Minibinder design against a Sphingomonadaceae response regulator

The chemical problem at this site was to cover an oily surface without stranding the charges around it. The target, a response regulator from Sphingomonadaceae (possibly one domain of it), presented a methionine-rich helix edged with acidic side chains, beside a loop carrying lysine and proline. All structures and binding effects described here were computed, not measured.

Target sequence: MSIERVLIVEDEPLIAMMLEDFLEMLGKQLAGTCDTVQSALATIADERPDAAILDINLSGGEKSWAVADALAAAGIPFVLSSGGDEVTDGHADRPRLTKPYTMDGVEKALAALDT

Starting binder, 87 residues: QRRRRERARRRIRIIKEKARSLVEEFERARREGDPDAERLRRRIIRIAEWLAQYVKFLVEHYGLGDSQVRELLELLDEFFEYVIRLR

Each trial added mutations to the parent sequence, the best binder so far, and was compared with it. Target residues are identified as such; all others belong to the binder.

1. The annotation for R7D/R43V/E49Q/L58F was strongly affinity-reducing, as predicted, and the parent sequence stayed. Arg7 in helix 1 had formed salt bridges with target Asp21 and Glu24, and Arg43 in helix 2 with target Glu12. No reliable pose emerged, but removing two positive charges and adding an acid plausibly clashed with this acidic surface.

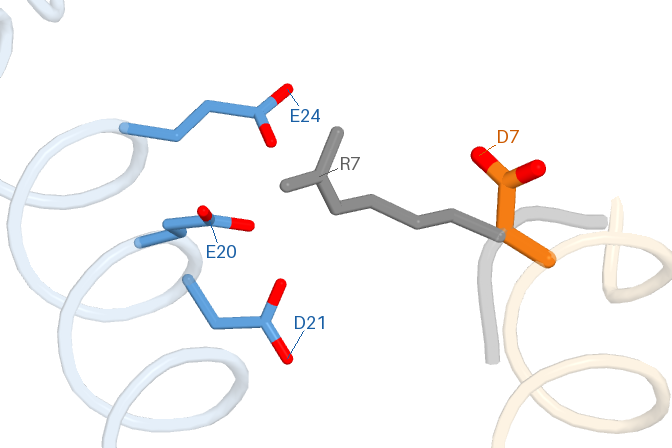
R7D near target Glu20, Asp21 and Glu24, with the old side chain gray, the new one orange and target residues blue. These views use one predicted model apiece and draw its polar contacts as dashes; the text goes by what most predictions agree on, which may be fewer bonds.

2. The binder was changed by I15V/E49K/F57M/Y62M, and predicted binding was impaired. Phe57 in helix 2 had covered target Asp21, Phe22, Met25 and Met103, whereas Met57 reached only the first two. Loop residue 62 also lost target Met25. Reduced coverage of the methionines was a likely cost, and the mutations were dropped.

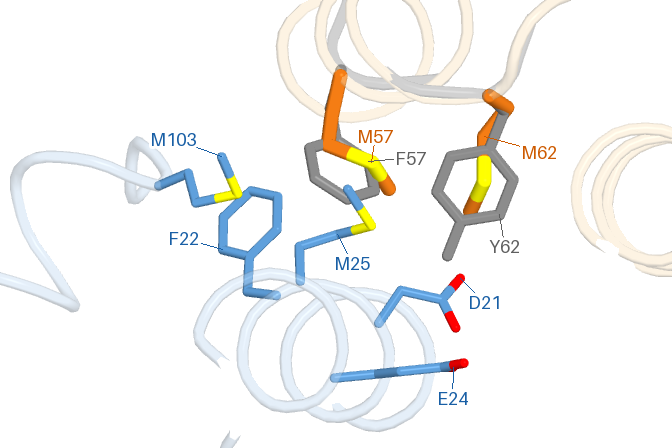
F57M/Y62M with target Asp21, Phe22, Glu24, Met25 and Met103.

3. Relative to the parent sequence, V23K/E49A/W50S/D77N seemed to favor complex formation in the model, and was carried forward. In helix 2, Ala49 settled against target Pro100, which glutamate had only grazed. Trp50 had spanned target Ile15, Met18 and Lys99 through Tyr101, while Ser50 kept just Ile15, and Arg46 lost its salt bridge to target Glu12. Positions 23 and 77 lay off the interface. Smaller side chains may have let the helix seat better, though the contacts alone did not explain the gain.

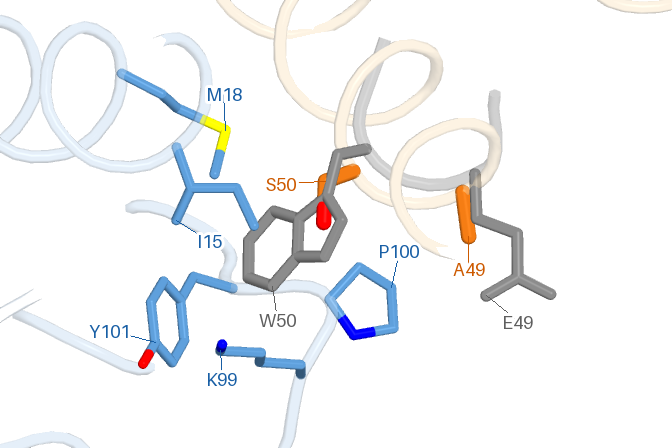
W50S/E49A with target Ile15, Met18, Lys99, Pro100 and Tyr101.

4. Under Q53L/H61L, predicted affinity moved sharply downward, so neither was kept. Leu53 lay against target Pro100 as glutamine had. At the end of helix 2, however, Leu61 gave up the contacts His61 had made with target Met25 and Met103, perhaps loosening that end of the interface.

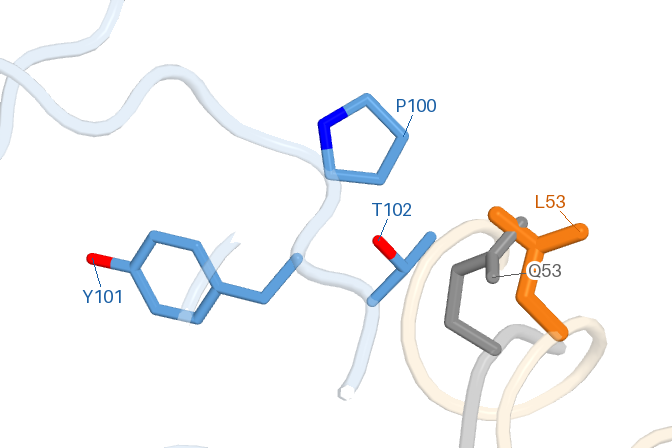
Q53L beside target Pro100, Tyr101 and Thr102.

5. The computed verdict on R7V/R11W/A49N/S50M was a large loss, and the set was discarded. Val7 and Trp11 could not form the arginines' salt bridges to target Glu24 and Asp21, and Asn49 only brushed target Pro100. Trp11 lay on target Met17 and Met18, and Met50 regained much of the former tryptophan's reach, but added nonpolar contact apparently did not compensate.

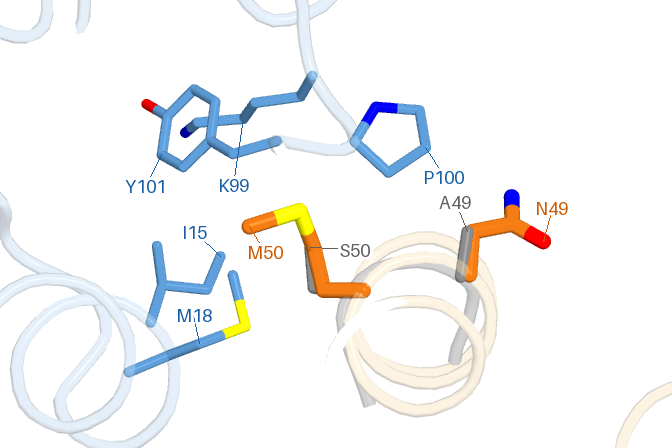
S50M/A49N with target Ile15, Met18, Lys99, Pro100 and Tyr101.

6. With R11K/I47G/F57W in place, predicted binding was much weaker than for the parent sequence, which was retained. Lys11 kept the salt bridge to target Asp21 but left target Met17. Gly47 lost its contact with target Glu12, as did Arg43 its salt bridge, and the larger Trp57 missed target Met103. Glycine may also have destabilized helix 2.

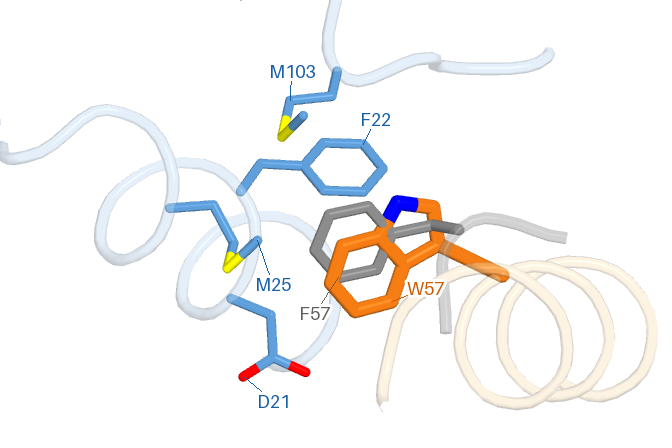
F57W among target Asp21, Phe22, Met25 and Met103.

7. A49H/Q53L/Y54F was annotated as strongly affinity-reducing in the prediction and was set aside. Positions 49 and 53 still touched target Pro100. Tyr54, in helix 2, had rested on target Met17 and Met18 while hydrogen-bonding to target Asp21. Phenylalanine lost that bond and the Met17 contact, suggesting a role for the hydroxyl, although the other mutations may have contributed.

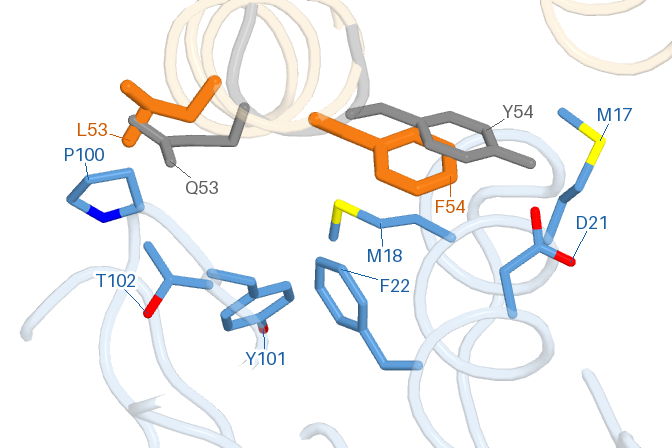
Y54F/Q53L with target Met17, Met18, Asp21, Phe22 and Pro100 through Thr102.

8. The binder was changed by Y54M/H61M, with severe impairment of modelled binding, and neither was kept. Met61 preserved histidine's contacts with target Met25 and Met103. Met54 still covered target Met17 and Met18 but no longer engaged target Asp21, again pointing to the value of a ring with a polar tip.

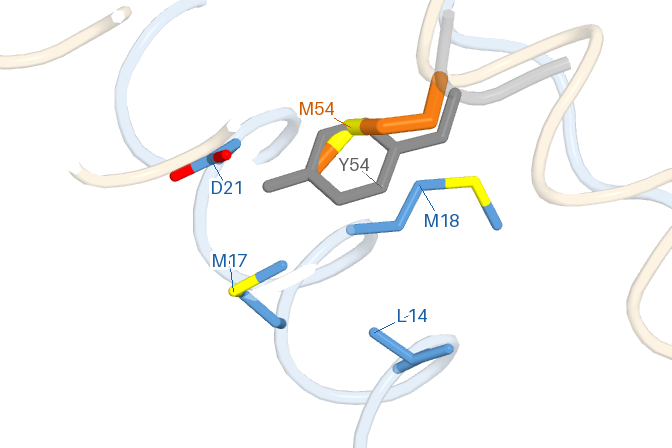
Y54M with target Leu14, Met17, Met18 and Asp21.

9. I14L/A49M/Y54V seemed to disfavor complex formation strongly in the model, leaving the parent sequence in place. Leu14 in helix 1 weakened isoleucine's contact with target Met17, and Met49 left target Pro100. Val54 touched only target Leu14, probably being too short to fill tyrosine's place. A new hydrogen bond from Tyr62 to target Asp21 did not make up for this.

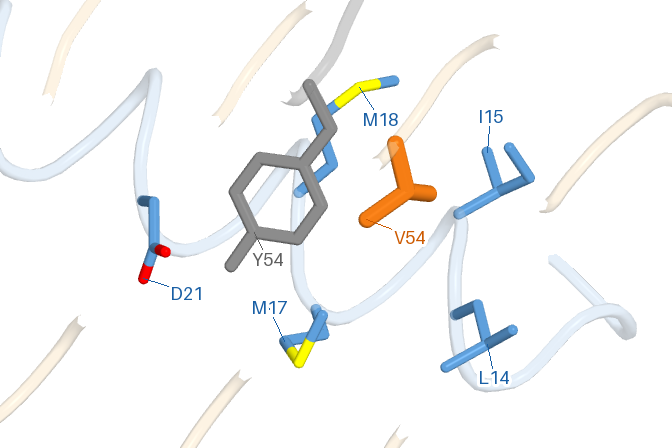
Y54V with target Leu14, Ile15, Met17, Met18 and Asp21.

10. Under K18R/A19L/I47V, predicted affinity moved upward, and this became the parent sequence. Arg18 in helix 1 kept lysine's contacts with target Pro13 and Leu14 and added a salt bridge to target Glu12. Leu19 grazed target Leu14, and Val47 stayed against target Glu12. Arg43 gained a salt bridge to target Asp11, and Tyr62 a hydrogen bond to target Asp21. Better pairing of the acidic loop plausibly helped, though no mutation was tested alone.

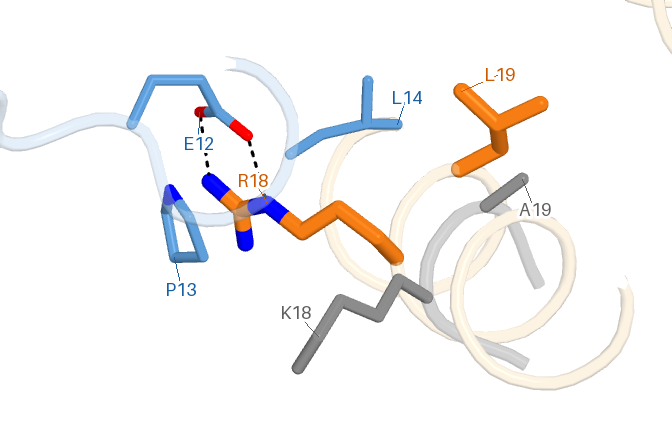
K18R/A19L beside target Glu12, Pro13 and Leu14.

11. For R7Y/L22N/R43D/F57L, the computed verdict was a large loss, and none was adopted. Tyr7 lost the salt bridge to target Glu24, and Asp43 those to target Asp11 and Glu12. Leu57 kept the hydrophobic partners of phenylalanine but left target Asp21, while position 22 had contributed little. The lost charge pairs were the likeliest cause.

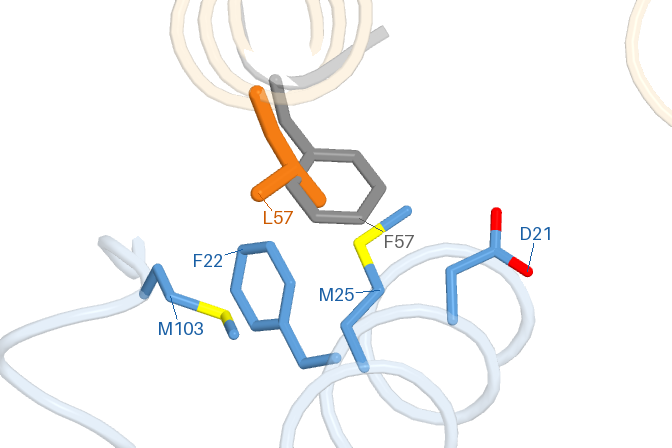
F57L among target Asp21, Phe22, Met25 and Met103.

12. With R43N/A49P/Y54R in place, predicted binding was far weaker, and the parent sequence stood. The complex had no trustworthy pose, so any explanation rested on chemistry. Asn43 lacked the charge to pair with the target's acidic loop, proline could distort helix 2, and Arg54 placed a charge where a ring had covered methionines.

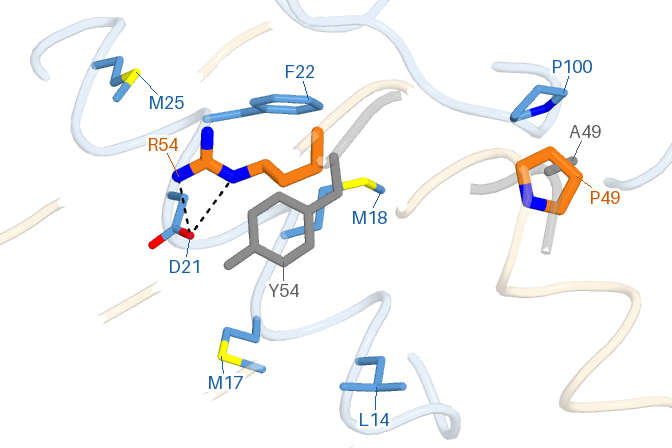
Y54R/A49P with target Leu14, Met17, Met18, Asp21, Phe22, Met25 and Pro100.

13. The predicted annotation for I15E/Q53N was strongly affinity-reducing, and the pair was dropped. Asn53 traded contact with target Thr102 for a hydrogen bond to the backbone of target Tyr101. Glu15 in helix 1 put a charge against target Leu14, where isoleucine had been. Ile14 and Arg18 also lost nonpolar contacts, suggesting that helix 1 sat less well.

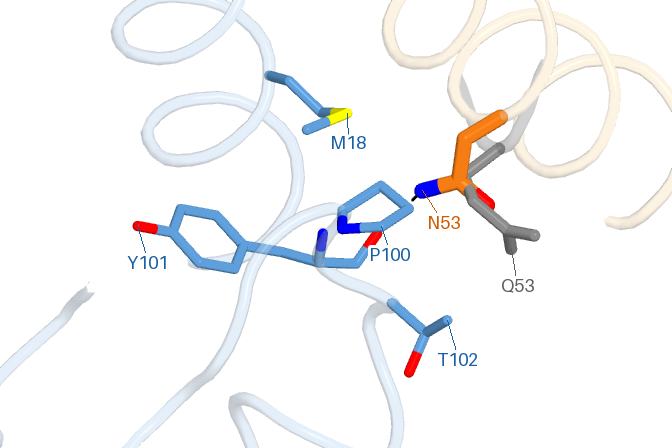
Q53N with target Met18, Pro100, Tyr101 and Thr102.

14. The binder was changed by R39K/R43D/A49I/Y54N, and a large impairment was predicted, so nothing was carried forward. Lys39 in helix 2 paired with target Asp11, and Ile49 stayed on target Pro100. Asp43, however, brought like charge close to target Asp11 and Glu12. Asn54 abandoned tyrosine's contacts for a hydrogen bond to the backbone of target Tyr101. Repulsion and lost packing probably both counted.

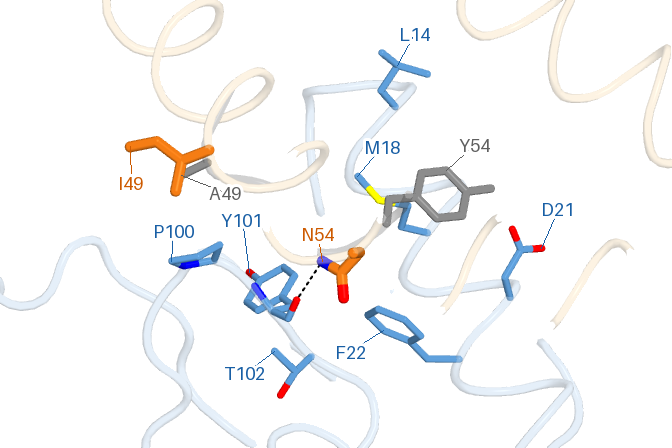
Y54N/A49I with target Leu14, Met18, Asp21, Phe22 and Pro100 through Thr102.

15. I14F/R46E seemed to leave modelled complex formation about unchanged, and the parent sequence was kept. Phe14 extended isoleucine's contact with target Met17 to Pro13 and Leu14. In helix 2, Arg46 had lacked a steady partner, whereas Glu46 lay against target Ile15 and formed a salt bridge with target Lys99. The contacts did not explain why these additions brought no net gain.

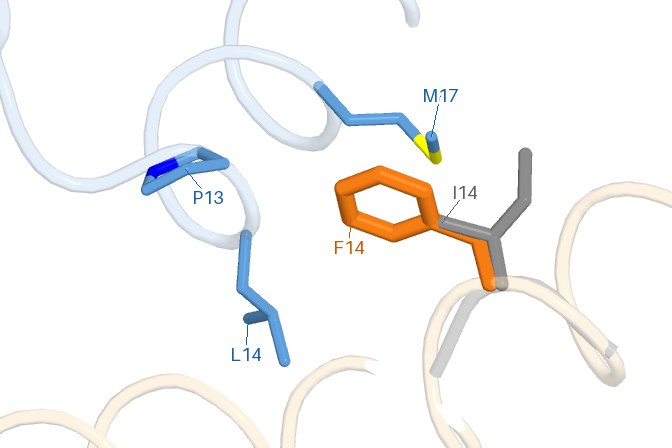
I14F beside target Pro13, Leu14 and Met17.

16. Under R18L/R39L/R43Y/R46W, predicted affinity fell steeply, and the set was discarded. Leu18 and Tyr43 still touched the target but gave up the salt bridges to its Asp11 and Glu12, and Leu39 left target Gly60. Trp46 spread over target Glu12, Ile15 and Lys99. Bulky uncharged groups appeared to be poor substitutes for arginine beside these carboxylates.

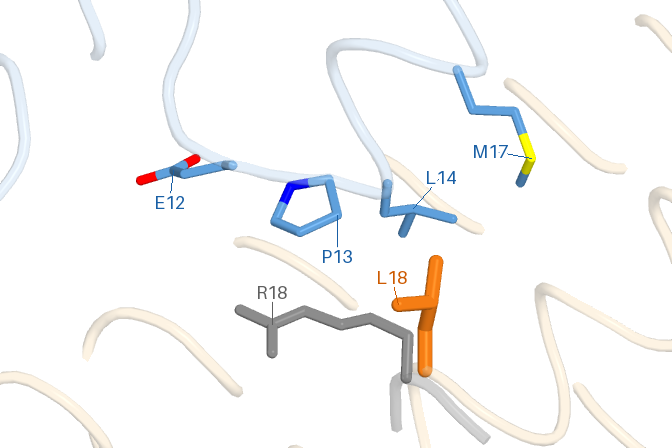
R18L with target Glu12, Pro13, Leu14 and Met17.

17. The computed verdict on L22Y/R39E/Q53K was a loss, so the parent sequence remained. Tyr22 in helix 1 gained a hydrogen bond to target Glu12, Glu39 lost contact with target Gly60, and Lys53 kept glutamine's contacts with target Pro100 and Thr102. An acid near the acidic loop, or a charge against proline, may have outweighed the new bond.

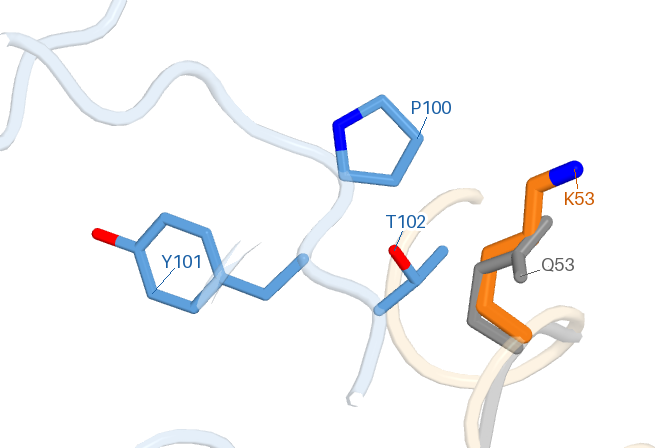
Q53K beside target Pro100, Tyr101 and Thr102.

18. With R46E/Q53V in place, predicted binding was stronger than for the parent sequence, and both were adopted. Glu46 again met target Ile15 and paired with target Lys99, while Arg43 added packing against target Glu12. Val53 covered target Pro100 and Thr102 with a compact nonpolar group in place of an amide. Since R46E had been neutral alongside I14F, either valine helped here or phenylalanine had masked a benefit there.

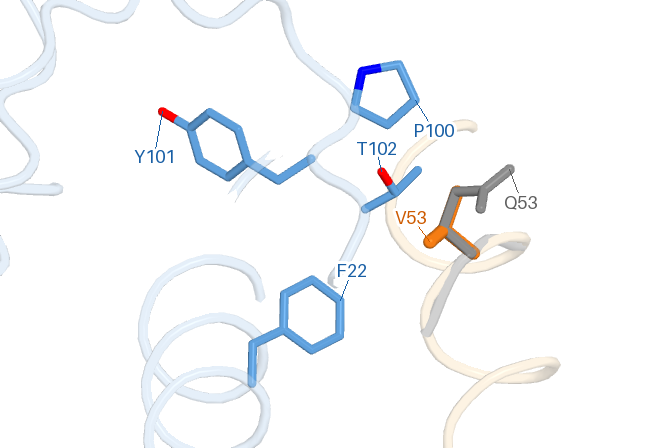
Q53V with target Phe22, Pro100, Tyr101 and Thr102.

19. I14Q/R18E/V47L/S50P was annotated as strongly affinity-reducing in the prediction and was not kept. Gln14 still touched target Met17, and Leu47 and Pro50 each added a contact. Glu18, though, lost the salt bridge to target Glu12, and Arg43 lost its own to target Asp11. Charge reversal beside the acidic loop and a proline within helix 2 were both plausible causes.

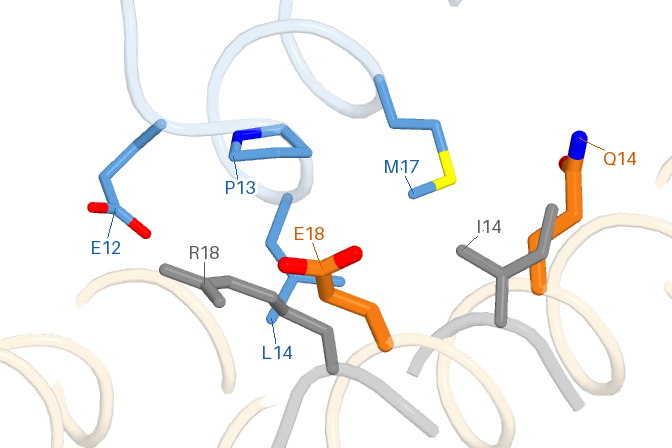
R18E/I14Q with target Glu12, Pro13, Leu14 and Met17.

The best design came from trial 18 and carried K18R/A19L/V23K/R46E/I47V/E49A/W50S/Q53V/D77N. Its interface was modelled with confidence, and its predicted binding was far better than that of the starting binder.

Final sequence: QRRRRERARRRIRIIKERLRSLKEEFERARREGDPDAERLRRRIIEVAASLAVYVKFLVEHYGLGDSQVRELLELLNEFFEYVIRLR

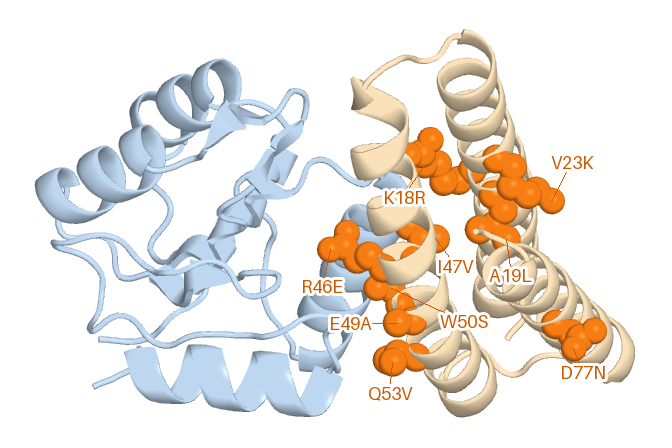
The final complex, with the target pale blue, the binder pale orange and side chains differing from the start shown as orange spheres.

Mutations were always tested in groups, so preferences at single positions remained inferences. The predictions favored charges matched to their local partners: Arg7 and Arg11 facing target Asp21 and Glu24, Arg18 and Arg43 facing the loop of target Asp11 and Glu12, and Glu46 facing target Lys99. Over the target's oily helix they favored Tyr54, with its hydroxyl on target Asp21, and Phe57, supported by Ile14, Ile15 and His61. Near target Ile15 and Pro100 they favored the small side chains Ala49, Ser50 and Val53. They disfavored designs that replaced Tyr54 or Phe57, traded salt-bridging arginines for acids or uncharged residues, or put proline or glycine into helix 2.